# Nanobody substitutions at a colicin immunity protein surface

A lone lysine stands among the acidic and aromatic side chains of the modelled binding site on this target, a colicin immunity protein from Pinibacter. The binder was a 126-residue nanobody. All structures and binding effects described here were computed, and they would need to be checked by experiment.

Target sequence: MLEYFGLIEKRMIINKLKKLLNNALISSREERILIIKEFQHAVWEDDSIEDENINDILTDAAYIFDFYEPNEEWRKEDPSYYGDERLIKEITQALQKLE

Starting nanobody: QVQLVESGGGLVQAGGSLRLSCAASGRTLSDMSVGWFRQAQGKEREFVATIIWRSGTTYYTNSVKGRFTISRDDATNTVYLQMNSLKPEDTAIYYCAAIYIASRSFVYQPEFYDYWGQGTQVTVSS

This is the structural model for those sequences.
């Protein structure tokens, strides 16, 4: 049944994205950066998630990750950007919302 | 998938102006940063300018500040690079590139960009 296969594909994508976020929490800063880039790329490229609540959680996370700036001097130039401590907090909050 | 097509390159005398265009197709650029890089013969590709689509924030390499202006047109999904007061050292192939990251630390680095145009030649004669 096509609808059943669509549900399996949808859950696999969501599980992949949750796994990326979990891996980012336990990774080094440089690995975390690459994982967050992969997460954002997948969220913005994937049109298959139809659940509005799940999609909003994922896209909100992808949006807020744009404001991660590891360079402290550049954060001083634009205080809307944040560092490592808040990045970890935002990843954790996104995972809690996806439970 | 995003396809990027540059145009507007050519031959110009020092002190002159050119406007480069980067037209995007496949997806809108609303969630991306779009940048211009350049590569002179025998040299590595270097950052020129970027615009973060969502915020309109722009960044420039020091050697082009005050001379080059990056801008966007949401209606045509196009990014422009207005190049004024051109110098022979601006001679290069100019590439348009796009990435989903908005932070300054990442937009300067060509290795983070996922999509690239084919390039357009700019030649500035003395």
């Amino acid at each position: 049944m096509l609808e059943y296969f669509g549900l399996i594909e949808k859950r696999m994508i969501i599980n992949k994205l949750k796994k990326l976020l979990n891996n980012a929490l336990i990774s080094s800063r440089e690995e975390r950066i690459l994982i967050i880039k992969e997460f954002q790329h997948a969220v913005w490229e994937d049109d298959s998630i139809e659940d509005e609540n799940i999609n909003d959680i994922l896209t909100d996370a992808a949006y807020i990750f744009d404001f991660y700036e590891p360079n402290e001097e550049w954060r001083k130039e634009d205080p809307s950007y944040y560092g490592d401590e808040r990045l970890i907090k935002e990843i954790t909050q996104a995972l809690q919302k996806l439970e | 998938q995003v396809q990027l097509v540059e145009s507007g390159g050519g031959l110009v005398q020092a002190g002159g102006s050119l406007r480069l265009s980067c037209a995007a197709s496949g997806r809108t650029l609303s969630d991306m940063s779009v940048g211009w890089f350049r590569q002179a013969q025998g040299k590595e590709r270097e950052f020129v300018a970027t615009i973060i689509w969502r915020s309109g924030t722009t960044y420039y390499t020091n050697s082009v500040k005050g001379r080059f202006t990056i801008s966007r047109d949401d209606a045509t999904n196009t990014v422009y690079l207005q190049m004024n007061s051109l110098k022979p050292e601006d001679t290069a192939i100019y590439y348009c590139a796009a990435i989903y990251i908005a932070s300054r630390s990442f937009v300067y680095q060509p290795e983070f960009y996922d999509y690239w145009g084919q390039g357009t030649q700019v030649t500035v004669s003395s």

Numbering is sequential along each chain rather than by an antibody scheme. Every substitution was in the nanobody, and each variant was compared with the parent sequence, the best design at that point.

## Ser105Tyr

Ser105 in CDR3 hydrogen-bonded to the target's Glu69 and lay against Pro70 and Trp74. Predicted binding was essentially unchanged with tyrosine, so serine stayed. The ring reached Ile33 but gave up Trp74 and the side-chain bond to Glu69, apparently an even trade.

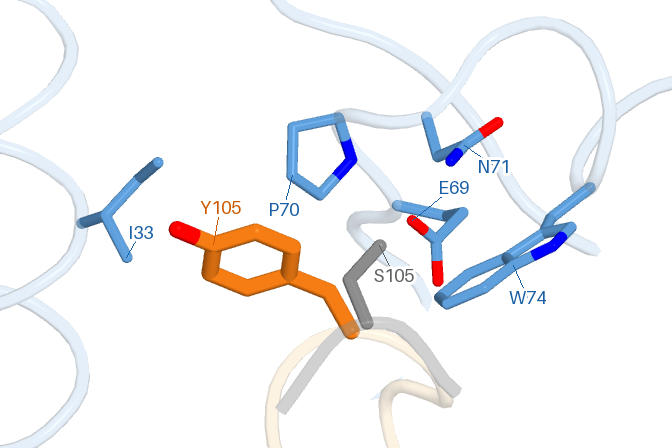
Ser105Tyr near Ile33, Glu69, Pro70 and Trp74, with the old side chain gray, the new one orange and target residues blue. Each close-up shows one of several predicted models, with close polar atoms joined by dashes; some don't hold up in repeat predictions, and the text doesn't count them.

## Phe106Lys

Phe106 in CDR3 rested on the target's Ile33, Tyr68 and Pro70. The lysine variant was strongly disfavored by the calculation and could not be placed reliably on the target. A charged amine probably suited this hydrophobic patch poorly.

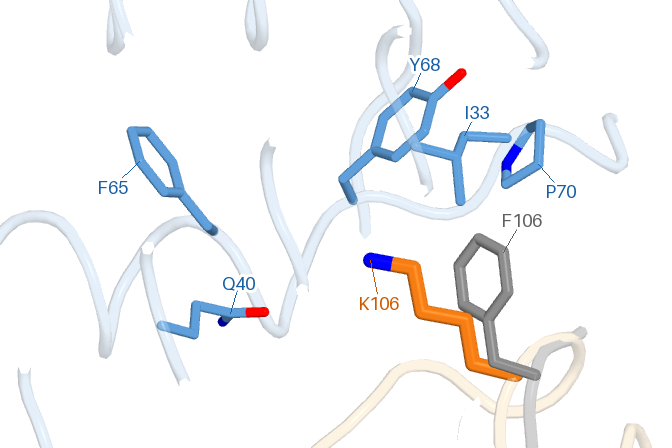
Phe106Lys with target Ile33, Tyr68 and Pro70.

## Phe106Gly

Glycine removed the same ring without adding a charge. This variant ranked worse. Gly106 made no persistent contact and the binder's Ser105 lost Pro70, suggesting that the patch needed a side chain to cover it.

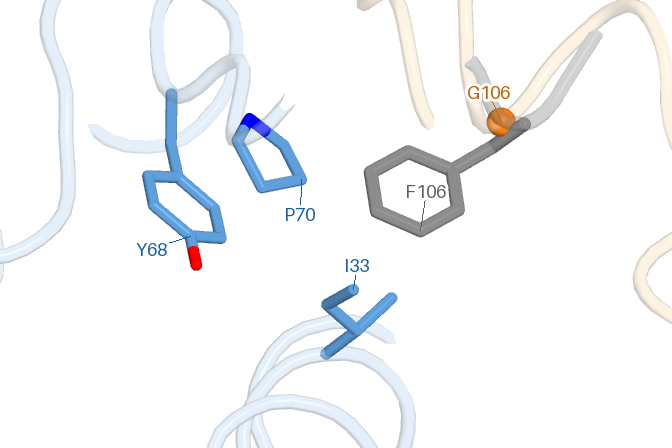
Phe106Gly beside target Ile33, Tyr68 and Pro70.

## Ile99Val + Arg104Lys

In CDR3, Ile99 had no lasting target contact, whereas Arg104 lay on Trp74, paired with Glu77 and bonded to Glu69 through its backbone. The variant was predicted to bind far worse, and no dependable complex emerged. Lysine lacks the flat guanidinium that suits both a ring and a carboxylate, although valine may also have contributed.

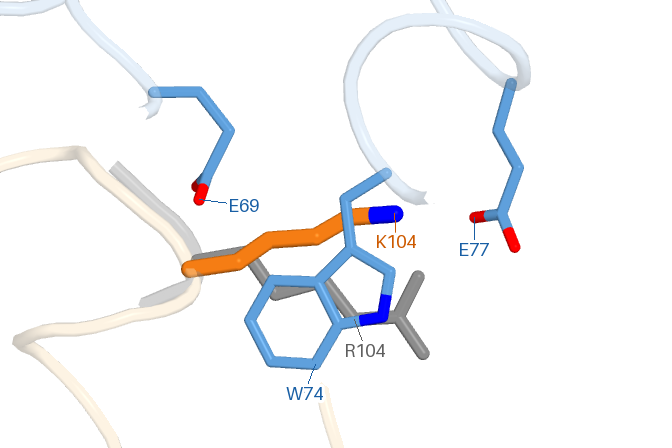
Arg104Lys with target Glu69, Trp74 and Glu77.

## Asp31Asn + Ala102Ser

Asp31 in CDR1 touched the target's Trp44, and Ala102 in CDR3 touched Asp66. Predicted binding improved, and this variant became the parent sequence. Asn31 kept the Trp44 contact, Ser102 added a hydrogen bond to the Asp66 backbone, and the binder's Arg27 gained a salt bridge with Glu45. The new bonds or the removal of a negative charge near an acidic surface could have been responsible.

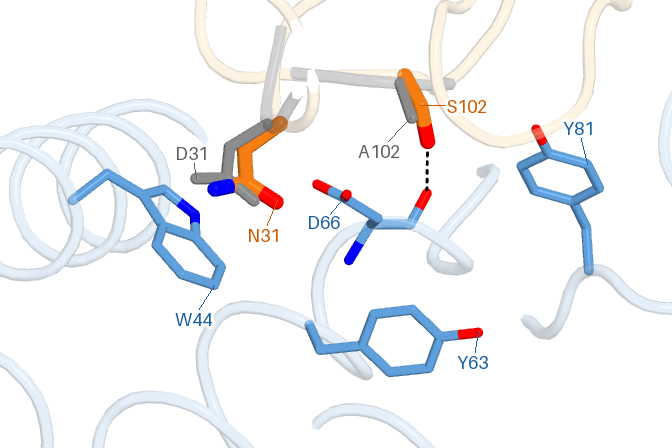
Asp31Asn and Ala102Ser with target Trp44 and Asp66.

## Ser102Lys + Asp114Met

Ser102 bonded to the target's Asp66, while Asp114 in CDR3 formed a salt bridge with Lys37 and touched His41. The pair was computed to be unfavorable. Lys102 formed a salt bridge with Asp66, but Met114 retained only His41, and the binder's Arg27 lost Glu45. The new charge pair apparently did not offset these losses.

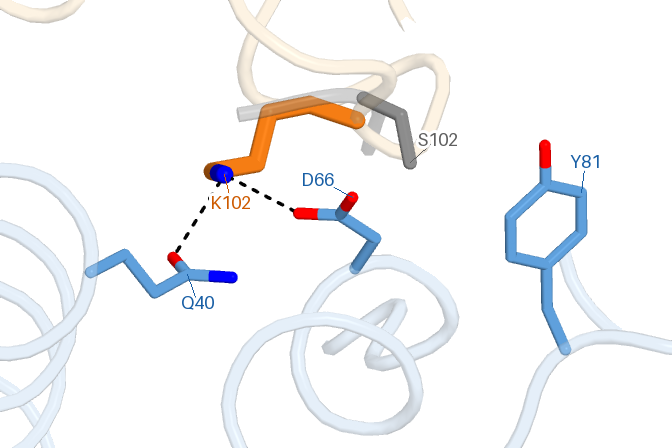
Ser102Lys with target Gln40, Asp66 and Tyr81.

## Arg27Trp

Arg27 in CDR1 formed salt bridges with the target's Glu45 and Asp47. Tryptophan reduced predicted binding. It lay against Trp44 and Glu45 but could not pair with either acid, and the binder's Arg54 also lost its bridge to Asp66. Added ring contact seemed a poor substitute for those interactions.

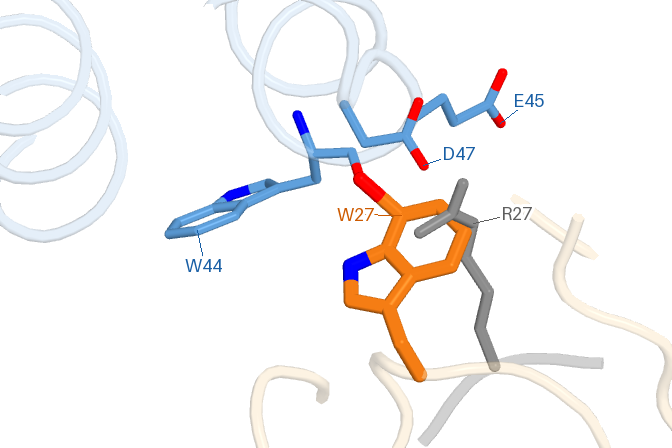
Arg27Trp beside target Trp44, Glu45 and Asp47.

## Ile101Phe + Ser103Gly

Within CDR3, Ile101 touched the target's Lys37, and Ser103 hydrogen-bonded to Glu69 and the Tyr68 backbone. The calculation favored this variant, which became the new parent sequence. Phe101 spread across Ile33, Ile36, Lys37 and Gln40, Gly103 only grazed the target, and neighboring Ser102 gained a bond to Tyr81. Either broader packing or greater backbone freedom might have explained the gain.

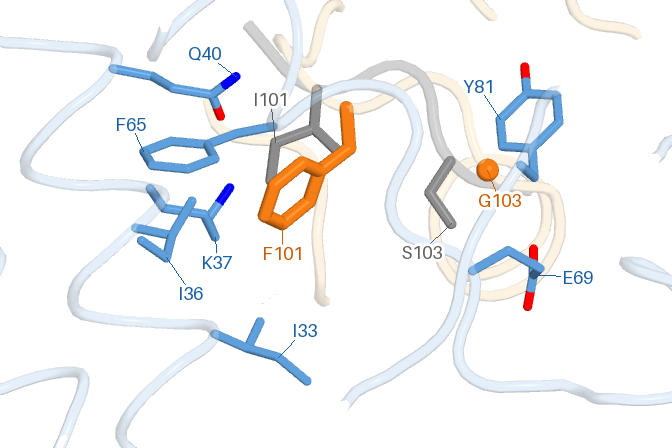
Ile101Phe and Ser103Gly with target Ile33, Ile36, Lys37, Gln40, Glu69 and Tyr81.

## Ser102Leu + Phe106Trp

Ser102 now bonded to the target's Asp66 and Tyr81, and Phe106 still covered Ile33, Tyr68 and Pro70. The variant ranked far worse. Trp106 kept those hydrophobic partners, but Leu102 lost the hydrogen bonds and met Lys37 instead, while the binder's Phe101 left Ile33 and Lys37. This suggested a displaced loop, though neither substitution was tested alone.

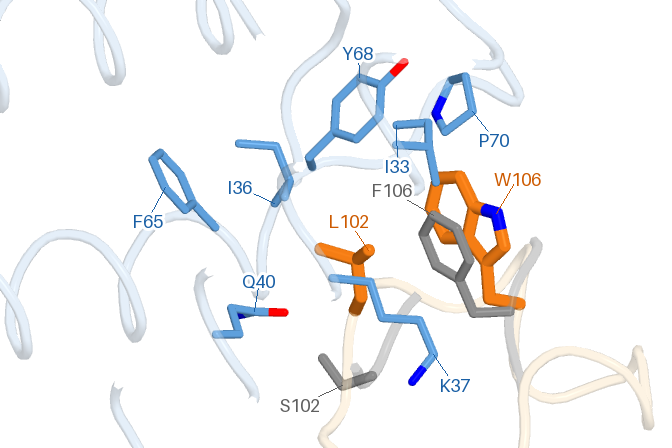
Ser102Leu and Phe106Trp near target Ile33, Lys37, Tyr68 and Pro70, with the old binder laid onto the new pose.

## Arg104Glu

This substitution reversed the charge of the residue that lay on the target's Trp74 and paired with Glu77. Predicted binding fell sharply. Glu104 kept the Trp74 contact and the backbone bond to Glu69 but sat close to Glu77, where repulsion was likely. The binder's Tyr100 also lost His41 and Glu45.

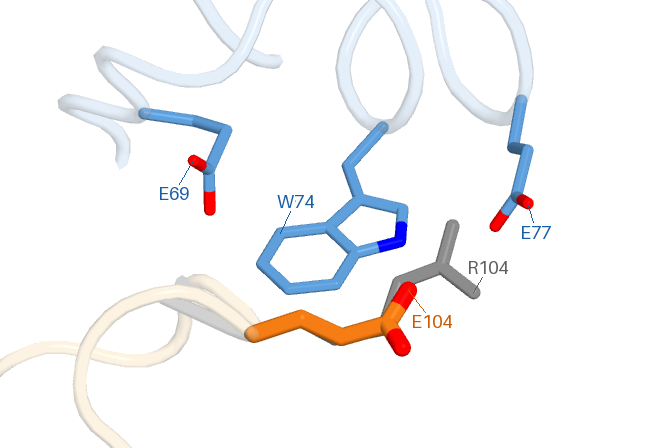
Arg104Glu with target Glu69, Trp74 and Glu77.

## Phe101Tyr

Tyrosine added a hydroxyl to the ring that spanned the target's Ile33, Ile36, Lys37 and Gln40. It was computed to be highly unfavorable. Tyr101 kept only Gln40 of those partners and touched Asp66, perhaps because the hydroxyl could not be accommodated beside the isoleucines.

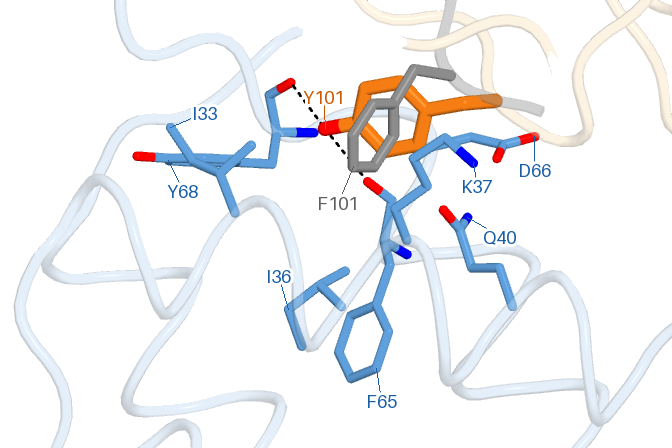
Phe101Tyr among target Ile33, Ile36, Lys37, Gln40 and Asp66.

## Arg54Phe + Ile99Leu

Arg54 in CDR2 lay against the target's Tyr63 and paired with Asp66, while Ile99 only brushed Lys37. The variant was predicted to bind worse. Phe54 moved to Phe67 and Tyr81, Leu99 made no lasting contact, and the binder's Asn31 lost Trp44. The cost could not be assigned to either substitution.

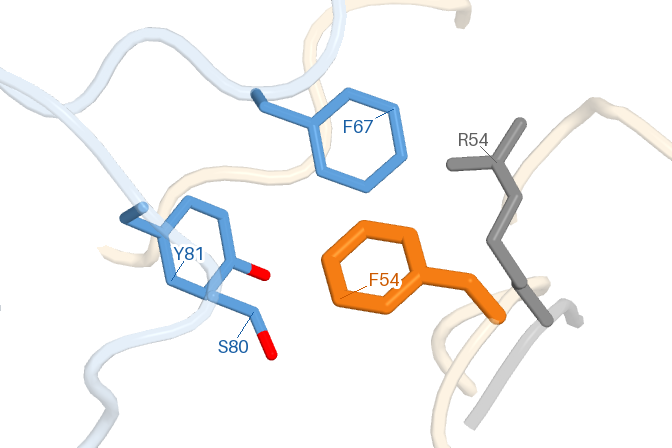
Arg54Phe near target Phe67, Ser80 and Tyr81, with the old binder laid onto the new pose.

## Ile99Tyr + Tyr100His

Ile99 was marginal to the interface, but its CDR3 neighbor Tyr100 contacted the target's Gln40, His41 and Trp44 and hydrogen-bonded to Glu45. The calculation strongly disfavored the pair. His100 retained only Trp44, and Tyr99 found no stable partner. The smaller ring probably could not span this helical face, though bulk at position 99 may also have disturbed the loop.

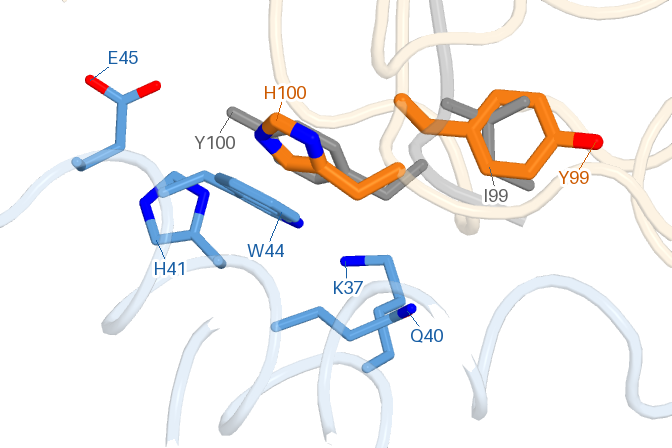
Ile99Tyr and Tyr100His with target Lys37, Gln40, His41, Trp44 and Glu45.

## Arg27His + Arg54Phe

Both arginines formed salt bridges, Arg27 with the target's Asp47 and Arg54 with Asp66. Replacing them left predicted binding about the same, and the parent sequence was retained. His27 scarcely reached Trp44, while Phe54 met Phe67, Ser80 and Tyr81, and the binder's Trp53 gained Phe67. Aromatic packing may have compensated, so neither arginine appeared indispensable.

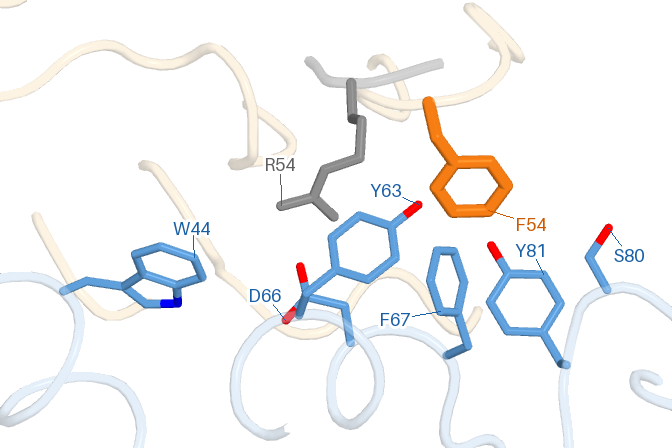
Arg54Phe with target Tyr63, Asp66, Phe67, Ser80 and Tyr81.

## Phe101Met

Methionine replaced the ring lying across the target's Ile33, Ile36, Lys37 and Gln40. This variant ranked better and was carried forward. Met101 itself touched only Lys37, but elsewhere in the binder Phe112 gained Ile33, Ile99 settled against Lys37 and Arg27 regained its bridge to Glu45. A flexible nonpolar chain may have let the surrounding residues fit better.

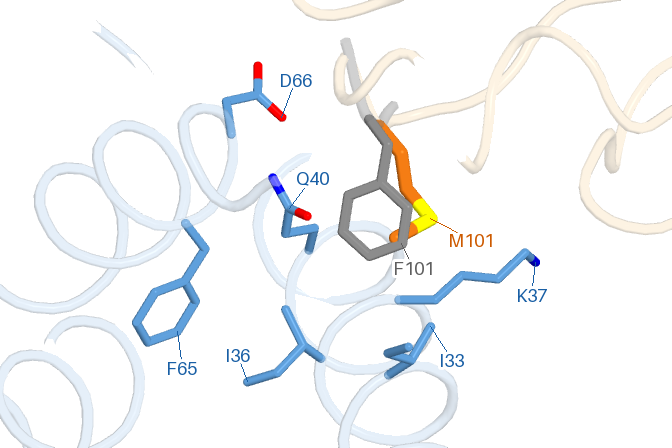
Phe101Met among target Ile33, Ile36, Lys37 and Gln40.

## Met101Phe + Gly103Ser

Met101 touched the target's Lys37, and Gly103 skimmed Asp66, Tyr68, Glu69 and Tyr81. Restoring phenylalanine and serine greatly reduced predicted binding. Phe101 regained Ile36 and Gln40, and Ser103 bonded to the Tyr68 backbone, so their contacts did not explain the loss. Because Phe101 had served in an earlier parent alongside glycine, the size of the drop suggested that Gly103 mattered, possibly for loop shape.

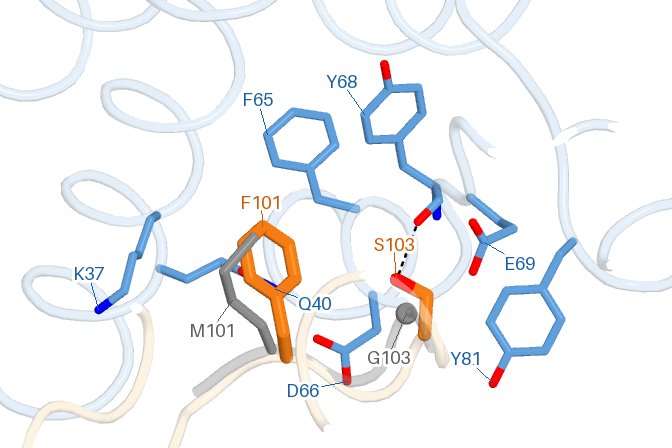
Met101Phe and Gly103Ser with target Lys37, Gln40, Tyr68, Glu69 and Tyr81.

## Asp114Phe

Asp114 formed a salt bridge with the target's Lys37. Phenylalanine was disfavored by the calculation. It lay against Lys37 and His41 but offered no countercharge, and the binder's Ile99 lost Lys37. As with the earlier methionine variant, nonpolar contact seemed unable to replace the charge pair.

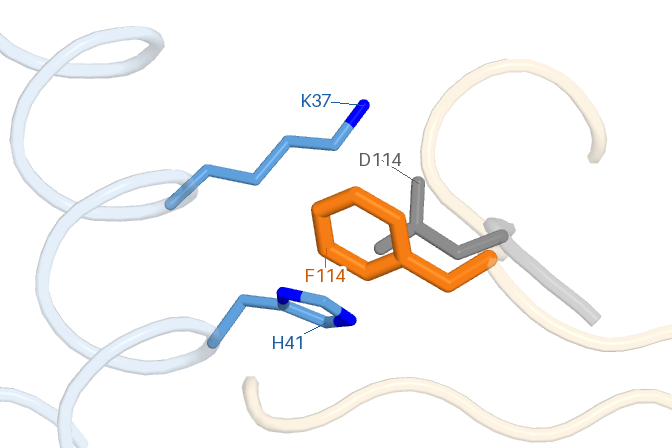
Asp114Phe beside target Lys37 and His41.

## Ser102Asn + Phe106Trp

Ser102 hydrogen-bonded to the target's Asp66, and Phe106 covered Ile33, Tyr68 and Pro70. The variant ranked about level with the parent sequence and was not adopted. Asn102 still bonded to Asp66, and Trp106 held the same patch. This pointed to leucine as the likelier problem in Ser102Leu + Phe106Trp, although the parents differed.

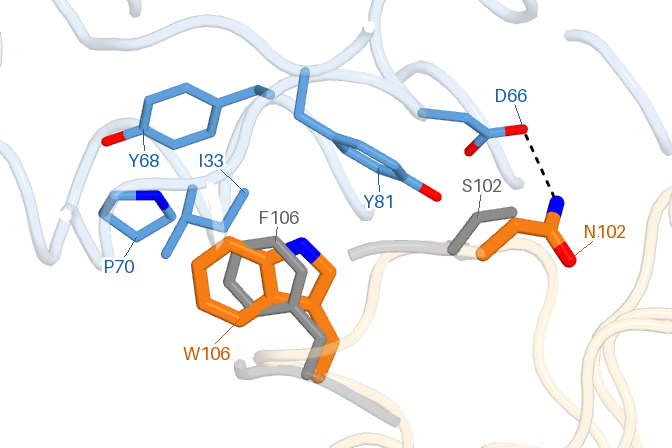
Ser102Asn and Phe106Trp with target Ile33, Asp66, Tyr68, Pro70 and Tyr81.

## Final design

The best design carried Asp31Asn + Ile101Met + Ala102Ser + Ser103Gly. It was predicted to bind far better than the starting nanobody, and its interface was modelled with confidence.

Final sequence: QVQLVESGGGLVQAGGSLRLSCAASGRTLSNMSVGWFRQAQGKEREFVATIIWRSGTTYYTNSVKGRFTISRDDATNTVYLQMNSLKPEDTAIYYCAAIYMSGRSFVYQPEFYDYWGQGTQVTVSS

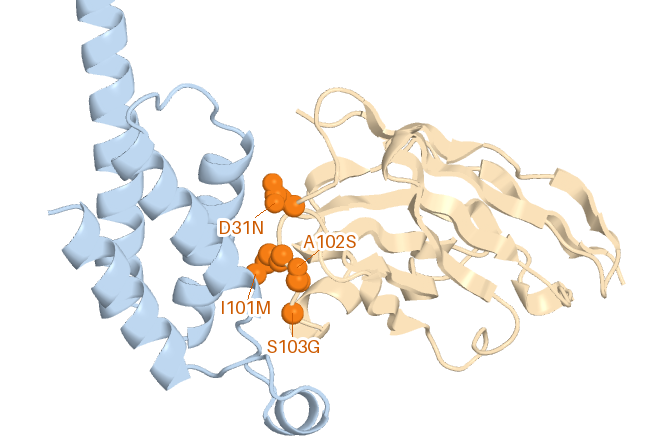
The final complex, with the target pale blue, the binder pale orange and side chains that differ from the start as orange spheres.

## What the predictions favored at this site

CDR3 carried most of the modelled interface. The predictions favored tyrosine at binder position 100 across the target's Gln40, His41, Trp44 and Glu45, arginine at 104 against Trp74 and Glu77, and a large aromatic residue at 106 over Ile33, Tyr68 and Pro70. Around the target's Lys37, they favored aspartate at 114 for the charge and flexible, nonpolar methionine at 101 for packing. A small hydrogen-bonding residue at 102 suited Asp66, with glycine preferred beside it at 103. Position 105 tolerated serine or tyrosine, and the arginines at 27 and 54 paired with target acids but could be replaced together.

The changes to avoid, according to the calculations, were a negative charge at 104, lysine or glycine at 106, tyrosine at 101, tryptophan at 27 and a nonpolar residue at 114. Leucine or lysine at 102, histidine at 100, lysine at 104 and replacements of Ile99 were also suspect, but appeared only in pairs. Extra contacts at a substituted residue did not reliably improve predicted binding, which seemed to depend on the fit of the whole loop.